# An antibody Fv against integration host factor subunit alpha

The binder covered the N-terminal surface of integration host factor subunit alpha from a Legionellales bacterium: a short tail, a helix, a connecting loop and the start of a second helix.

Target sequence: MTTLTKADIADRLSQMLSVSRPSAKKFVNEFFDTMVDTLSKCEDLKISGFGSFIIHAKNARPGRNPKSGEPKTIDARKVVIFKPGSKLKDKLKLSKVDIKTVENV

Starting Fv: VH: EVQLVQSGAEVKKPGESLRISCKGSGYSFTDSYIEWVRQMPGKGLEWMGDINLKSSFTTYSPSFQGHVTISADKSISTAYLQWSSLKASDTAMYYCARRREGDELHFDYWGQGTLVTVSS VL: DIVMTQTPLSLPVTPGEPASISCKSSQSLLDEDDGIDYLTWYLQKPGQSPQLLIYWGSFRASGVPDRFSGSGSGTDFTLKISRVEAEDVGVYYCQNTFMVPDTFGQGTKLEIK

Computed backbone of the complex, before any changes:
Amino acid sequence: MTTLTKADIADRLSQMLSVSRPSAKKFVNEFFDTMVDTLSKCEDLKISGFGSFIIHAKNARPGRNPKSGEPKTIDARKVVIFKPGSKLKDKLKLSKVDIKTVENV
Amino acid sequence: EVQLVQSGAEVKKPGESLRISCKGSGYSFTDSYIEWVRQMPGKGLEWMGDINLKSSFTTYSPSFQGHVTISADKSISTAYLQWSSLKASDTAMYYCARRREGDELHFDYWGQGTLVTVSS
Amino acid sequence: DIVMTQTPLSLPVTPGEPASISCKSSQSLLDEDDGIDYLTWYLQKPGQSPQLLIYWGSFRASGVPDRFSGSGSGTDFTLKISRVEAEDVGVYYCQNTFMVPDTFGQGTKLEIK
């Protein structure tokens, strides 16, 4: 079972592009840091052929009547949602790799 | 104490398969890489490739791509080097070595070596 | 691939005298951003596995005597032993740890005269 990491991406880029390991690592770190910077400004991020990262606000005051008696309100918070693009979904659908199903439809 | 213990010497014939092992102990096995290095009789060291034990991702020297398979079983802290069809030119000493996760990139601990002899 | 060239290939030395081993790479191993040379030295004593001596061109590994020192930068590196002892015999290898594949030099066999 394989779980891809940033280090693995950097190693592959180093090998594929014949760049130094330190340079490949900097590339990957800067790439993802740019994504973090964009998302931290509550800006959506779209990667053509891959998918979109969308910021959603979660209201932390669910049906909170003033009279509910909760001594502390739960603050609103932000979450990042990844929505796979159609190309990615199609590749996953055609995959011949079996995985254990946790929940059927 | 960090230790890498390799499987014992092997005598094989051309065309046979072989898997040799490298078991790590005394450290967090999955927070490291295992490197494989070949030393042909009377010759120097040759880097073969490695495995990232956190991810199981492998990287091969172009000279060994397609000739060997590197893998691991994390549950028993063991890395493997495998041939599907040995050649006489595979006769060599094979070392495993640890590289820690991070920027140091050097091989700080080495196994004792596994001598593989392939002759008809 | 980065070619690592060691000279000499054989180095007979009288005990107590200094020794010097050269390693040259076909490309710079210096990362301009962090100022580090990704060059590593190993010693393989007779009948033993290699052991780490020097990393990043000049940093001694834990337990390595201070008579060993590494110097140089870019493409030219030197390993020096200030006073050779009998236990220092073996083959010394430099290694590129800058770019895949992580190539080794040919080795320098240090022997007592």

HC and LC mark the binder's heavy and light chains, each numbered sequentially; residues without either label belong to the target. All structures and outcomes here came from computation, with no affinity measured.

Initially, CDR-H2 lay against the tail and first helix, CDR-L3 followed the loop into Arg21, and CDR-H3 and CDR-L1 met the second helix. Each trial mutated the baseline, meaning the best design so far, and was compared with it.

## The aromatic contacts around Pro22

In trial 1, introducing HC Tyr33Gly and LC Phe98Tyr was predicted to lower binding. HC Tyr33 had grazed Ala7 and Asp11, while LC Phe98 had rested against Ser20 and Pro22 and shared a backbone hydrogen bond with Arg21. The variant could not be placed reliably, so contacts did not explain the loss.

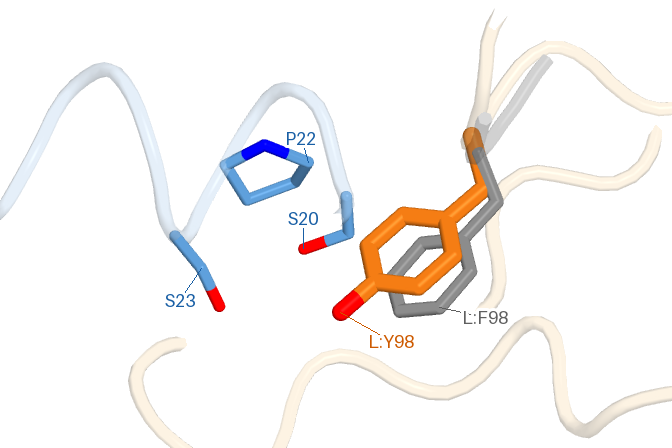
LC Phe98Tyr, overlaid on the earlier pose, with the old side chain gray, the new one orange and target Ser20, Pro22 and Ser23 blue. These views use one predicted model apiece and draw its polar contacts as dashes; the text follows the consensus of the predictions, so the two can differ.

In trial 2, HC Tyr33Trp with LC Thr97Lys was computed to be unfavorable. Both original residues had touched the target only lightly, LC Thr97 at Arg21. No dependable pose emerged, leaving the bulkier ring and a positive charge near Arg21 as possible causes.

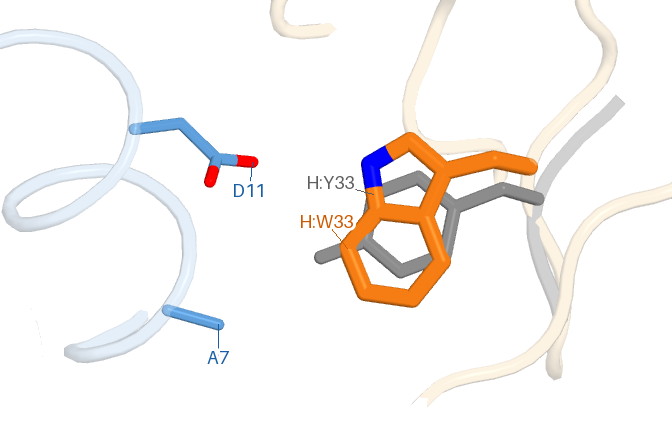
HC Tyr33Trp beside target Ala7 and Asp11.

LC Tyr38Phe and LC Phe98Lys weakened predicted binding in trial 3. Both original rings had lain against Pro22, and aromatic faces generally pair well with proline. Lysine may have given up that fit, although the model was too uncertain to show it.

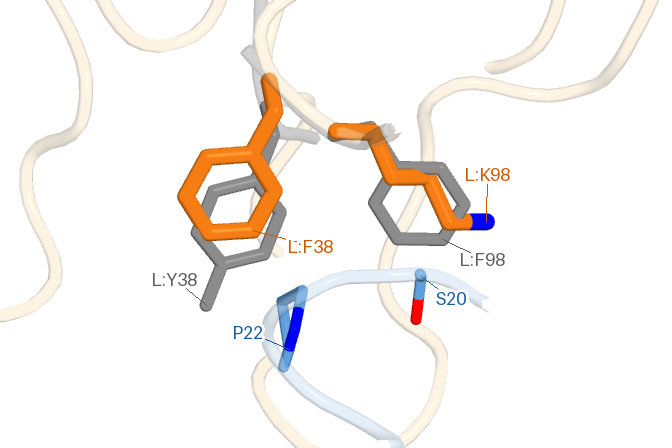
LC Phe98Lys and LC Tyr38Phe with target Ser20 and Pro22.

In trial 4, the modelled interface for HC Phe57His and LC Phe98Leu was likely worse than the baseline's. HC Phe57 had covered Leu4, Asp8 and Arg12. Both mutations reduced nonpolar surface, a plausible cost, but the new contacts could not be established.

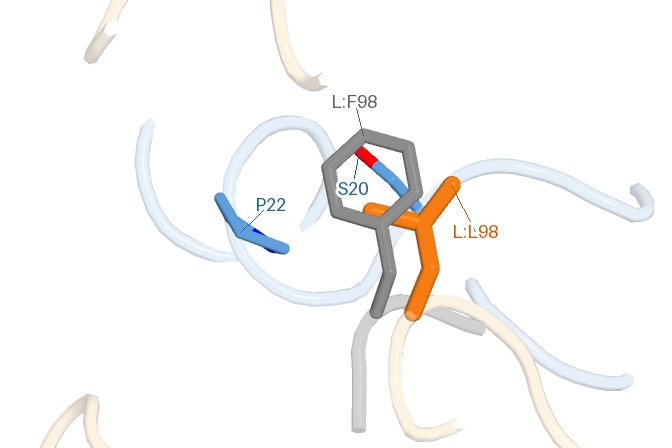
LC Phe98Leu near target Ser20 and Pro22.

Introducing LC Tyr38Trp and LC Phe98Tyr in trial 5 was expected to lower binding. Enlarging both rings beside Pro22 might have crowded it, though no trustworthy pose was available to check. The starting design remained the baseline.

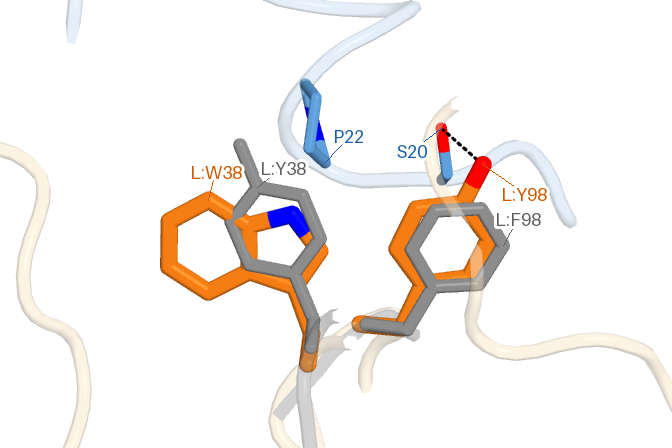
LC Phe98Tyr and LC Tyr38Trp alongside target Ser20 and Pro22.

## The tail and the two helices

In trial 6, HC Phe57Lys with LC Asp33Tyr had essentially no predicted effect and was not kept. HC Lys57 still touched Asp8 but left Leu4 and Arg12, while LC Tyr33 stayed against Lys26 without the former salt bridge. Elsewhere, HC Ser55 lost its backbone bond with Thr3, and LC Val100 lost contact with Gln15. New interactions may have compensated: LC Asp34 formed a salt bridge with Lys26, and HC Tyr33 settled against Asp11 with a hydrogen bond.

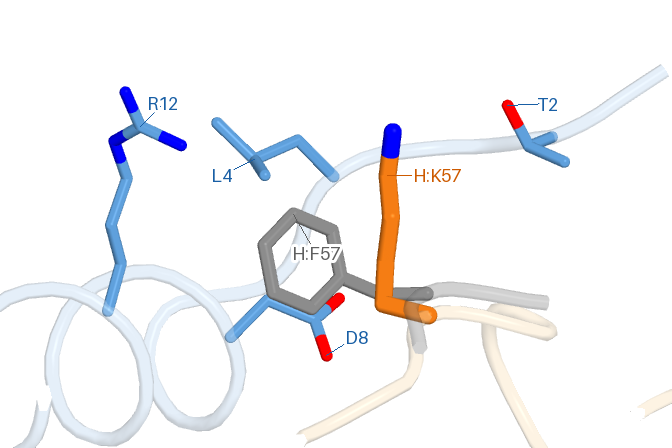
HC Phe57Lys with target Thr2, Leu4, Asp8 and Arg12.

HC Ser56Asn and HC Leu105Tyr greatly improved predicted binding in trial 7. HC Ser56 had only brushed Met1 and Thr2, whereas the longer asparagine hydrogen-bonded to the Met1 backbone. HC Tyr105 lay against Arg21 as leucine had, perhaps more favorably because aromatic rings suit arginine's flat, charged group.

Across the interface, LC Thr97 gained a backbone hydrogen bond to Arg21, and LC Val100 gained both packing and a backbone hydrogen bond at Ser14. Neither mutation could be credited alone, and both entered the baseline.

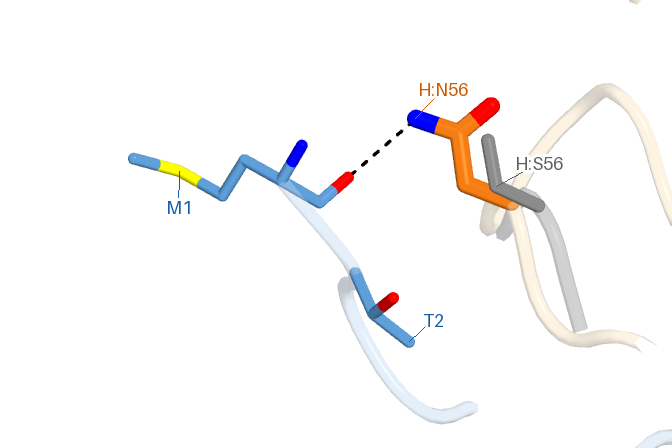
HC Ser56Asn beside target Met1 and Thr2.

## The connecting loop and the second helix

In trial 8, the computed interface for LC Asp31Tyr and LC Thr97Val was about equal to that of the baseline, which stayed unchanged. LC Tyr31 kept the Pro22 contact and added Ser23 without evident benefit. LC Val97 preserved the hydrogen bond to Arg21, which used the binder's backbone and needed no threonine hydroxyl.

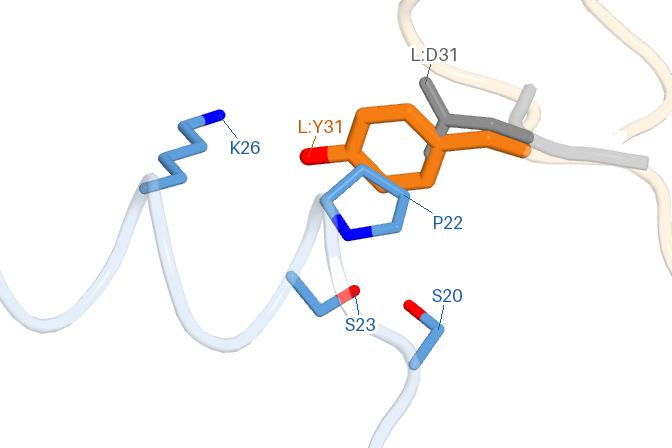
LC Asp31Tyr with target Ser20, Pro22, Ser23 and Lys26.

Introducing LC Tyr38Ile and LC Met99Gly in trial 9 was predicted to lower binding sharply. LC Met99 had stretched along Ser18, Val19 and Ser20. Glycine removed that side chain while isoleucine removed a ring from beside Pro22. Lost packing was a reasonable inference, but the variant had no reliable placement.

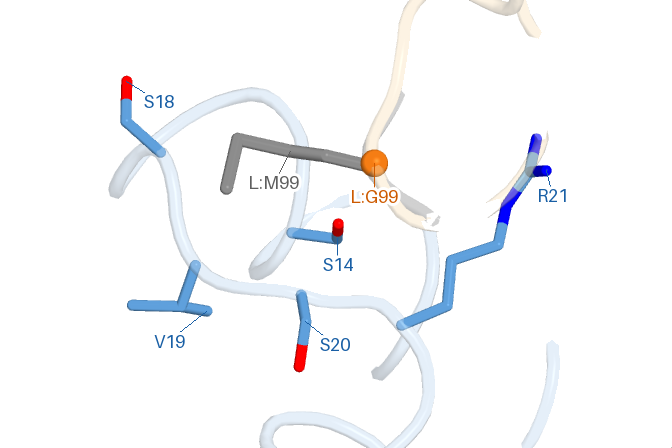
LC Met99Gly with target Ser14 and Ser18 through Arg21.

In trial 10, LC Asp33Glu with LC Phe98Tyr was roughly neutral in the prediction and was not carried forward. LC Glu33 retained the Lys26 salt bridge and added packing there. LC Tyr98 reproduced phenylalanine's contacts with Ser20, Arg21 and Pro22. This suggested that its partner mutations mattered more in trials 1 and 5, although the baseline had since changed.

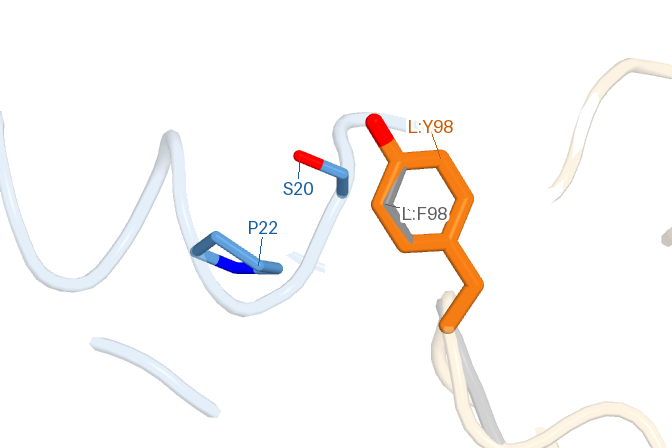
LC Phe98Tyr next to target Ser20 and Pro22.

HC Asp103Glu and LC Phe98Pro severely weakened modelled binding in trial 11, leaving no credible pose. HC Asp103 had formed a salt bridge with Lys25, and glutamate kept the charge but changed the reach. Proline was the likelier culprit: it lacks an aromatic ring and an amide hydrogen, and could have distorted the backbone that bonded to Arg21.

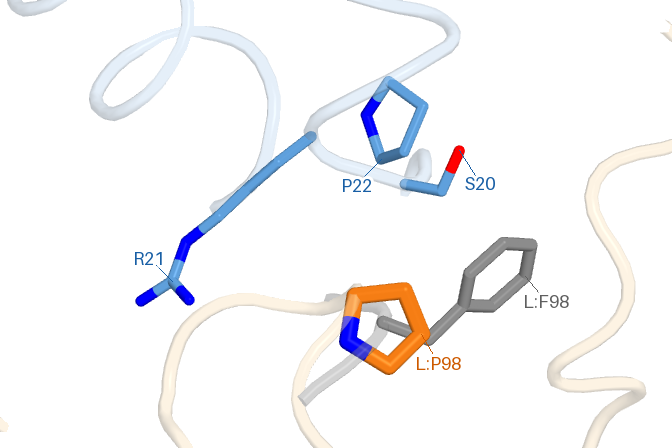
LC Phe98Pro with target Ser20, Arg21 and Pro22.

## The first helix and the surroundings of Arg21

In trial 12, the predicted interface for HC Phe57Tyr and LC Asp37Asn was better than the baseline's, and both were kept. HC Phe57 had touched Thr2, Leu4, Asp8 and Arg12, whereas tyrosine touched Leu4 and Asp8. LC position 37 made no consistent contact before or after. The contacts did not account for the gain.

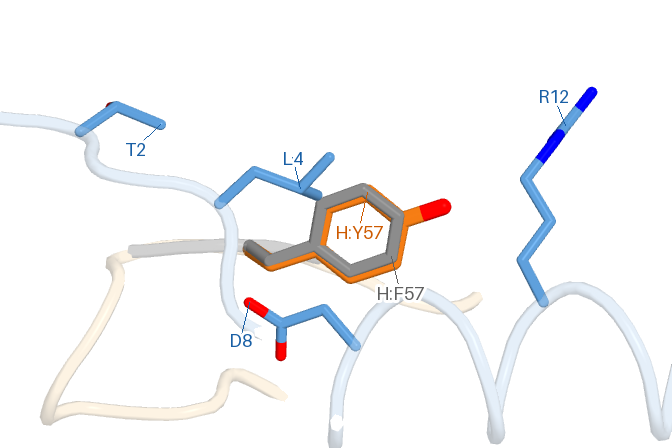
HC Phe57Tyr among target Thr2, Leu4, Asp8 and Arg12.

Introducing HC Tyr105Asn and LC Met99Lys in trial 13 was expected to lower binding substantially. LC Lys99 still covered Ser18 through Ser20 and added a hydrogen bond to the Ser18 backbone, while HC Tyr33 gained one to Asp11. However, HC Asn105 scarcely reached Arg21, and the LC Thr97 and LC Val100 contacts acquired in trial 7 disappeared. This suggested, without isolating it, that HC Tyr105 supported the arrangement around Arg21.

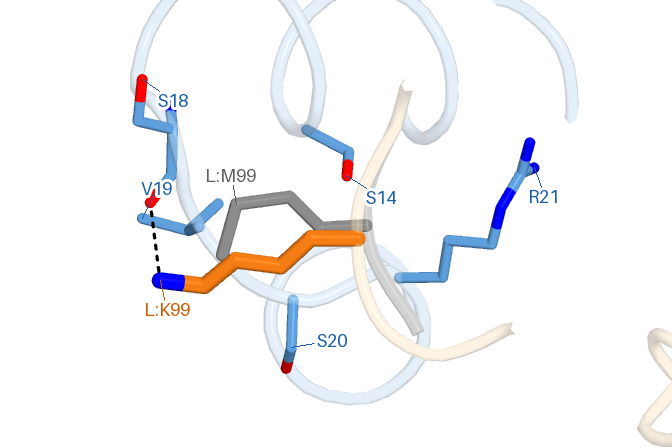
LC Met99Lys with target Ser14 and Ser18 through Arg21.

In trial 14, LC Phe59Asn with LC Pro101Asn was computed to be favorable, and both joined the baseline. Neither original residue had engaged the target consistently, nor did LC Asn59. LC Asn101, however, hydrogen-bonded to Gln15, and neighboring LC Val100 gained contact with Asp11. A polar group and a freer backbone may have helped CDR-L3 fit the helix, though LC Asn59 could have contributed indirectly.

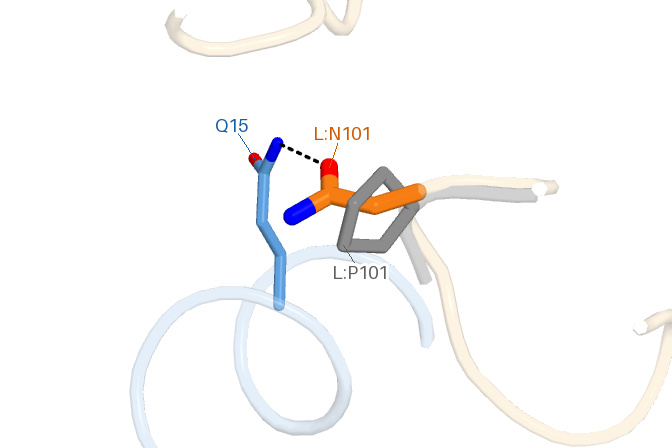
LC Pro101Asn beside target Gln15.

HC Ser55Tyr and HC Tyr57Phe weakened predicted binding in trial 15. HC Ser55 had bonded to Asp8 and the Thr3 backbone. Its replacement bonded to both and to the Leu4 backbone, and pressed against Leu4 and Asp8. The ring at HC position 57, by then against Thr2, Leu4 and Asp8, shifted to Arg12.

HC Lys54 gained Thr2 contact and an Asp8 salt bridge, and HC Tyr33 bonded to Asp11. Yet hydrogen bonds vanished from HC Asn52 to Asp8, HC Asn56 to Met1, and the HC Tyr60 backbone to Gln15. The rearrangement apparently cost more than it supplied.

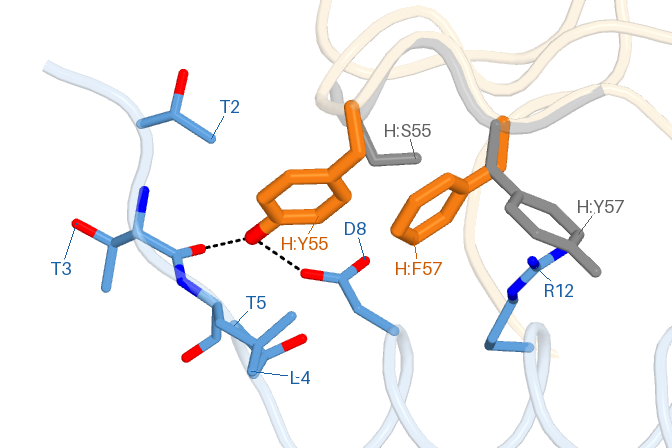
HC Ser55Tyr and HC Tyr57Phe, with the old binder overlaid on the new pose, near target Thr2 through Thr5, Asp8 and Arg12.

In trial 16, the modelled interface for HC Arg99Tyr and LC Asn101Gln was far worse than the baseline's. HC Arg99 had sat near the similarly charged Arg21, so replacing it might have relieved repulsion. But it could also have supported the binder's loops, and glutamine might have been too long to preserve the Gln15 bond. Without a dependable pose, the cause remained open.

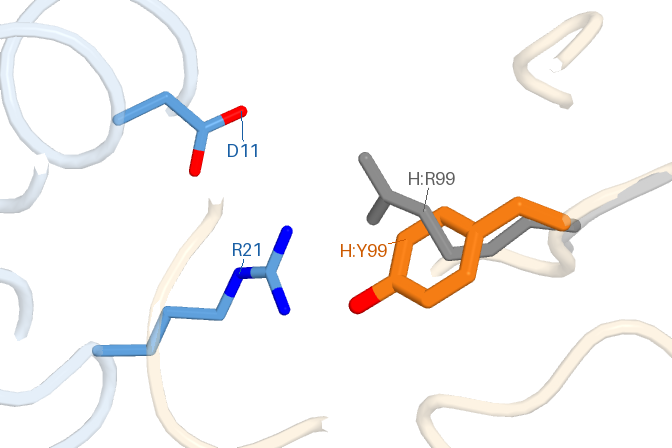
HC Arg99Tyr, overlaid on the earlier pose, near target Asp11 and Arg21.

## The whole interface

The best design came from trial 14 and carried HC Ser56Asn, HC Phe57Tyr, HC Leu105Tyr, LC Asp37Asn, LC Phe59Asn and LC Pro101Asn. Its predicted binding was far better than the starting design's, with moderate confidence in the modelled interface.

Final Fv: VH: EVQLVQSGAEVKKPGESLRISCKGSGYSFTDSYIEWVRQMPGKGLEWMGDINLKSNYTTYSPSFQGHVTISADKSISTAYLQWSSLKASDTAMYYCARRREGDEYHFDYWGQGTLVTVSS VL: DIVMTQTPLSLPVTPGEPASISCKSSQSLLDEDDGINYLTWYLQKPGQSPQLLIYWGSNRASGVPDRFSGSGSGTDFTLKISRVEAEDVGVYYCQNTFMVNDTFGQGTKLEIK

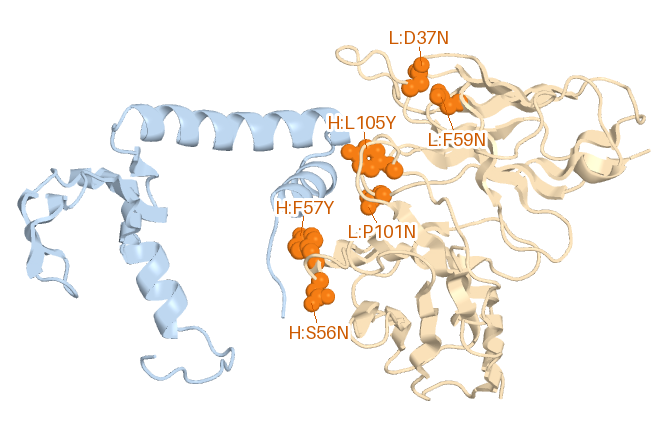
The final complex, with the target pale blue, the binder pale orange and side chains that differ from the start as orange spheres.

The predictions favored a binder centered on Arg21 and Pro22. HC Tyr105 and LC Val100 lay against the arginine, LC Asp102 paired with its charge, and the backbones at LC positions 97 and 98 bonded to it. Pro22 suited LC Tyr38 plus phenylalanine or tyrosine at LC position 98, while the long LC Met99 covered the adjoining loop.

Toward the tail and first helix, the favored design used compact hydrogen-bonding residues: HC Asn52 and HC Ser55 at Asp8, HC Asn56 at Met1, and LC Asn101 at Gln15. HC Tyr57 added aromatic packing. On the second helix, acidic HC Asp103 and LC Asp33 met Lys25 and Lys26, although LC position 33 tolerated change.

Because mutations came in pairs, the warnings were tentative. The predictions disfavored removing rings at HC position 105 or LC positions 38 and 98, stripping away the LC Met99 side chain, and placing lysine at LC position 97. They also argued against enlarging HC Ser55, drastically resizing HC Tyr33, or replacing HC Arg99 merely because its charge looked unsuitable.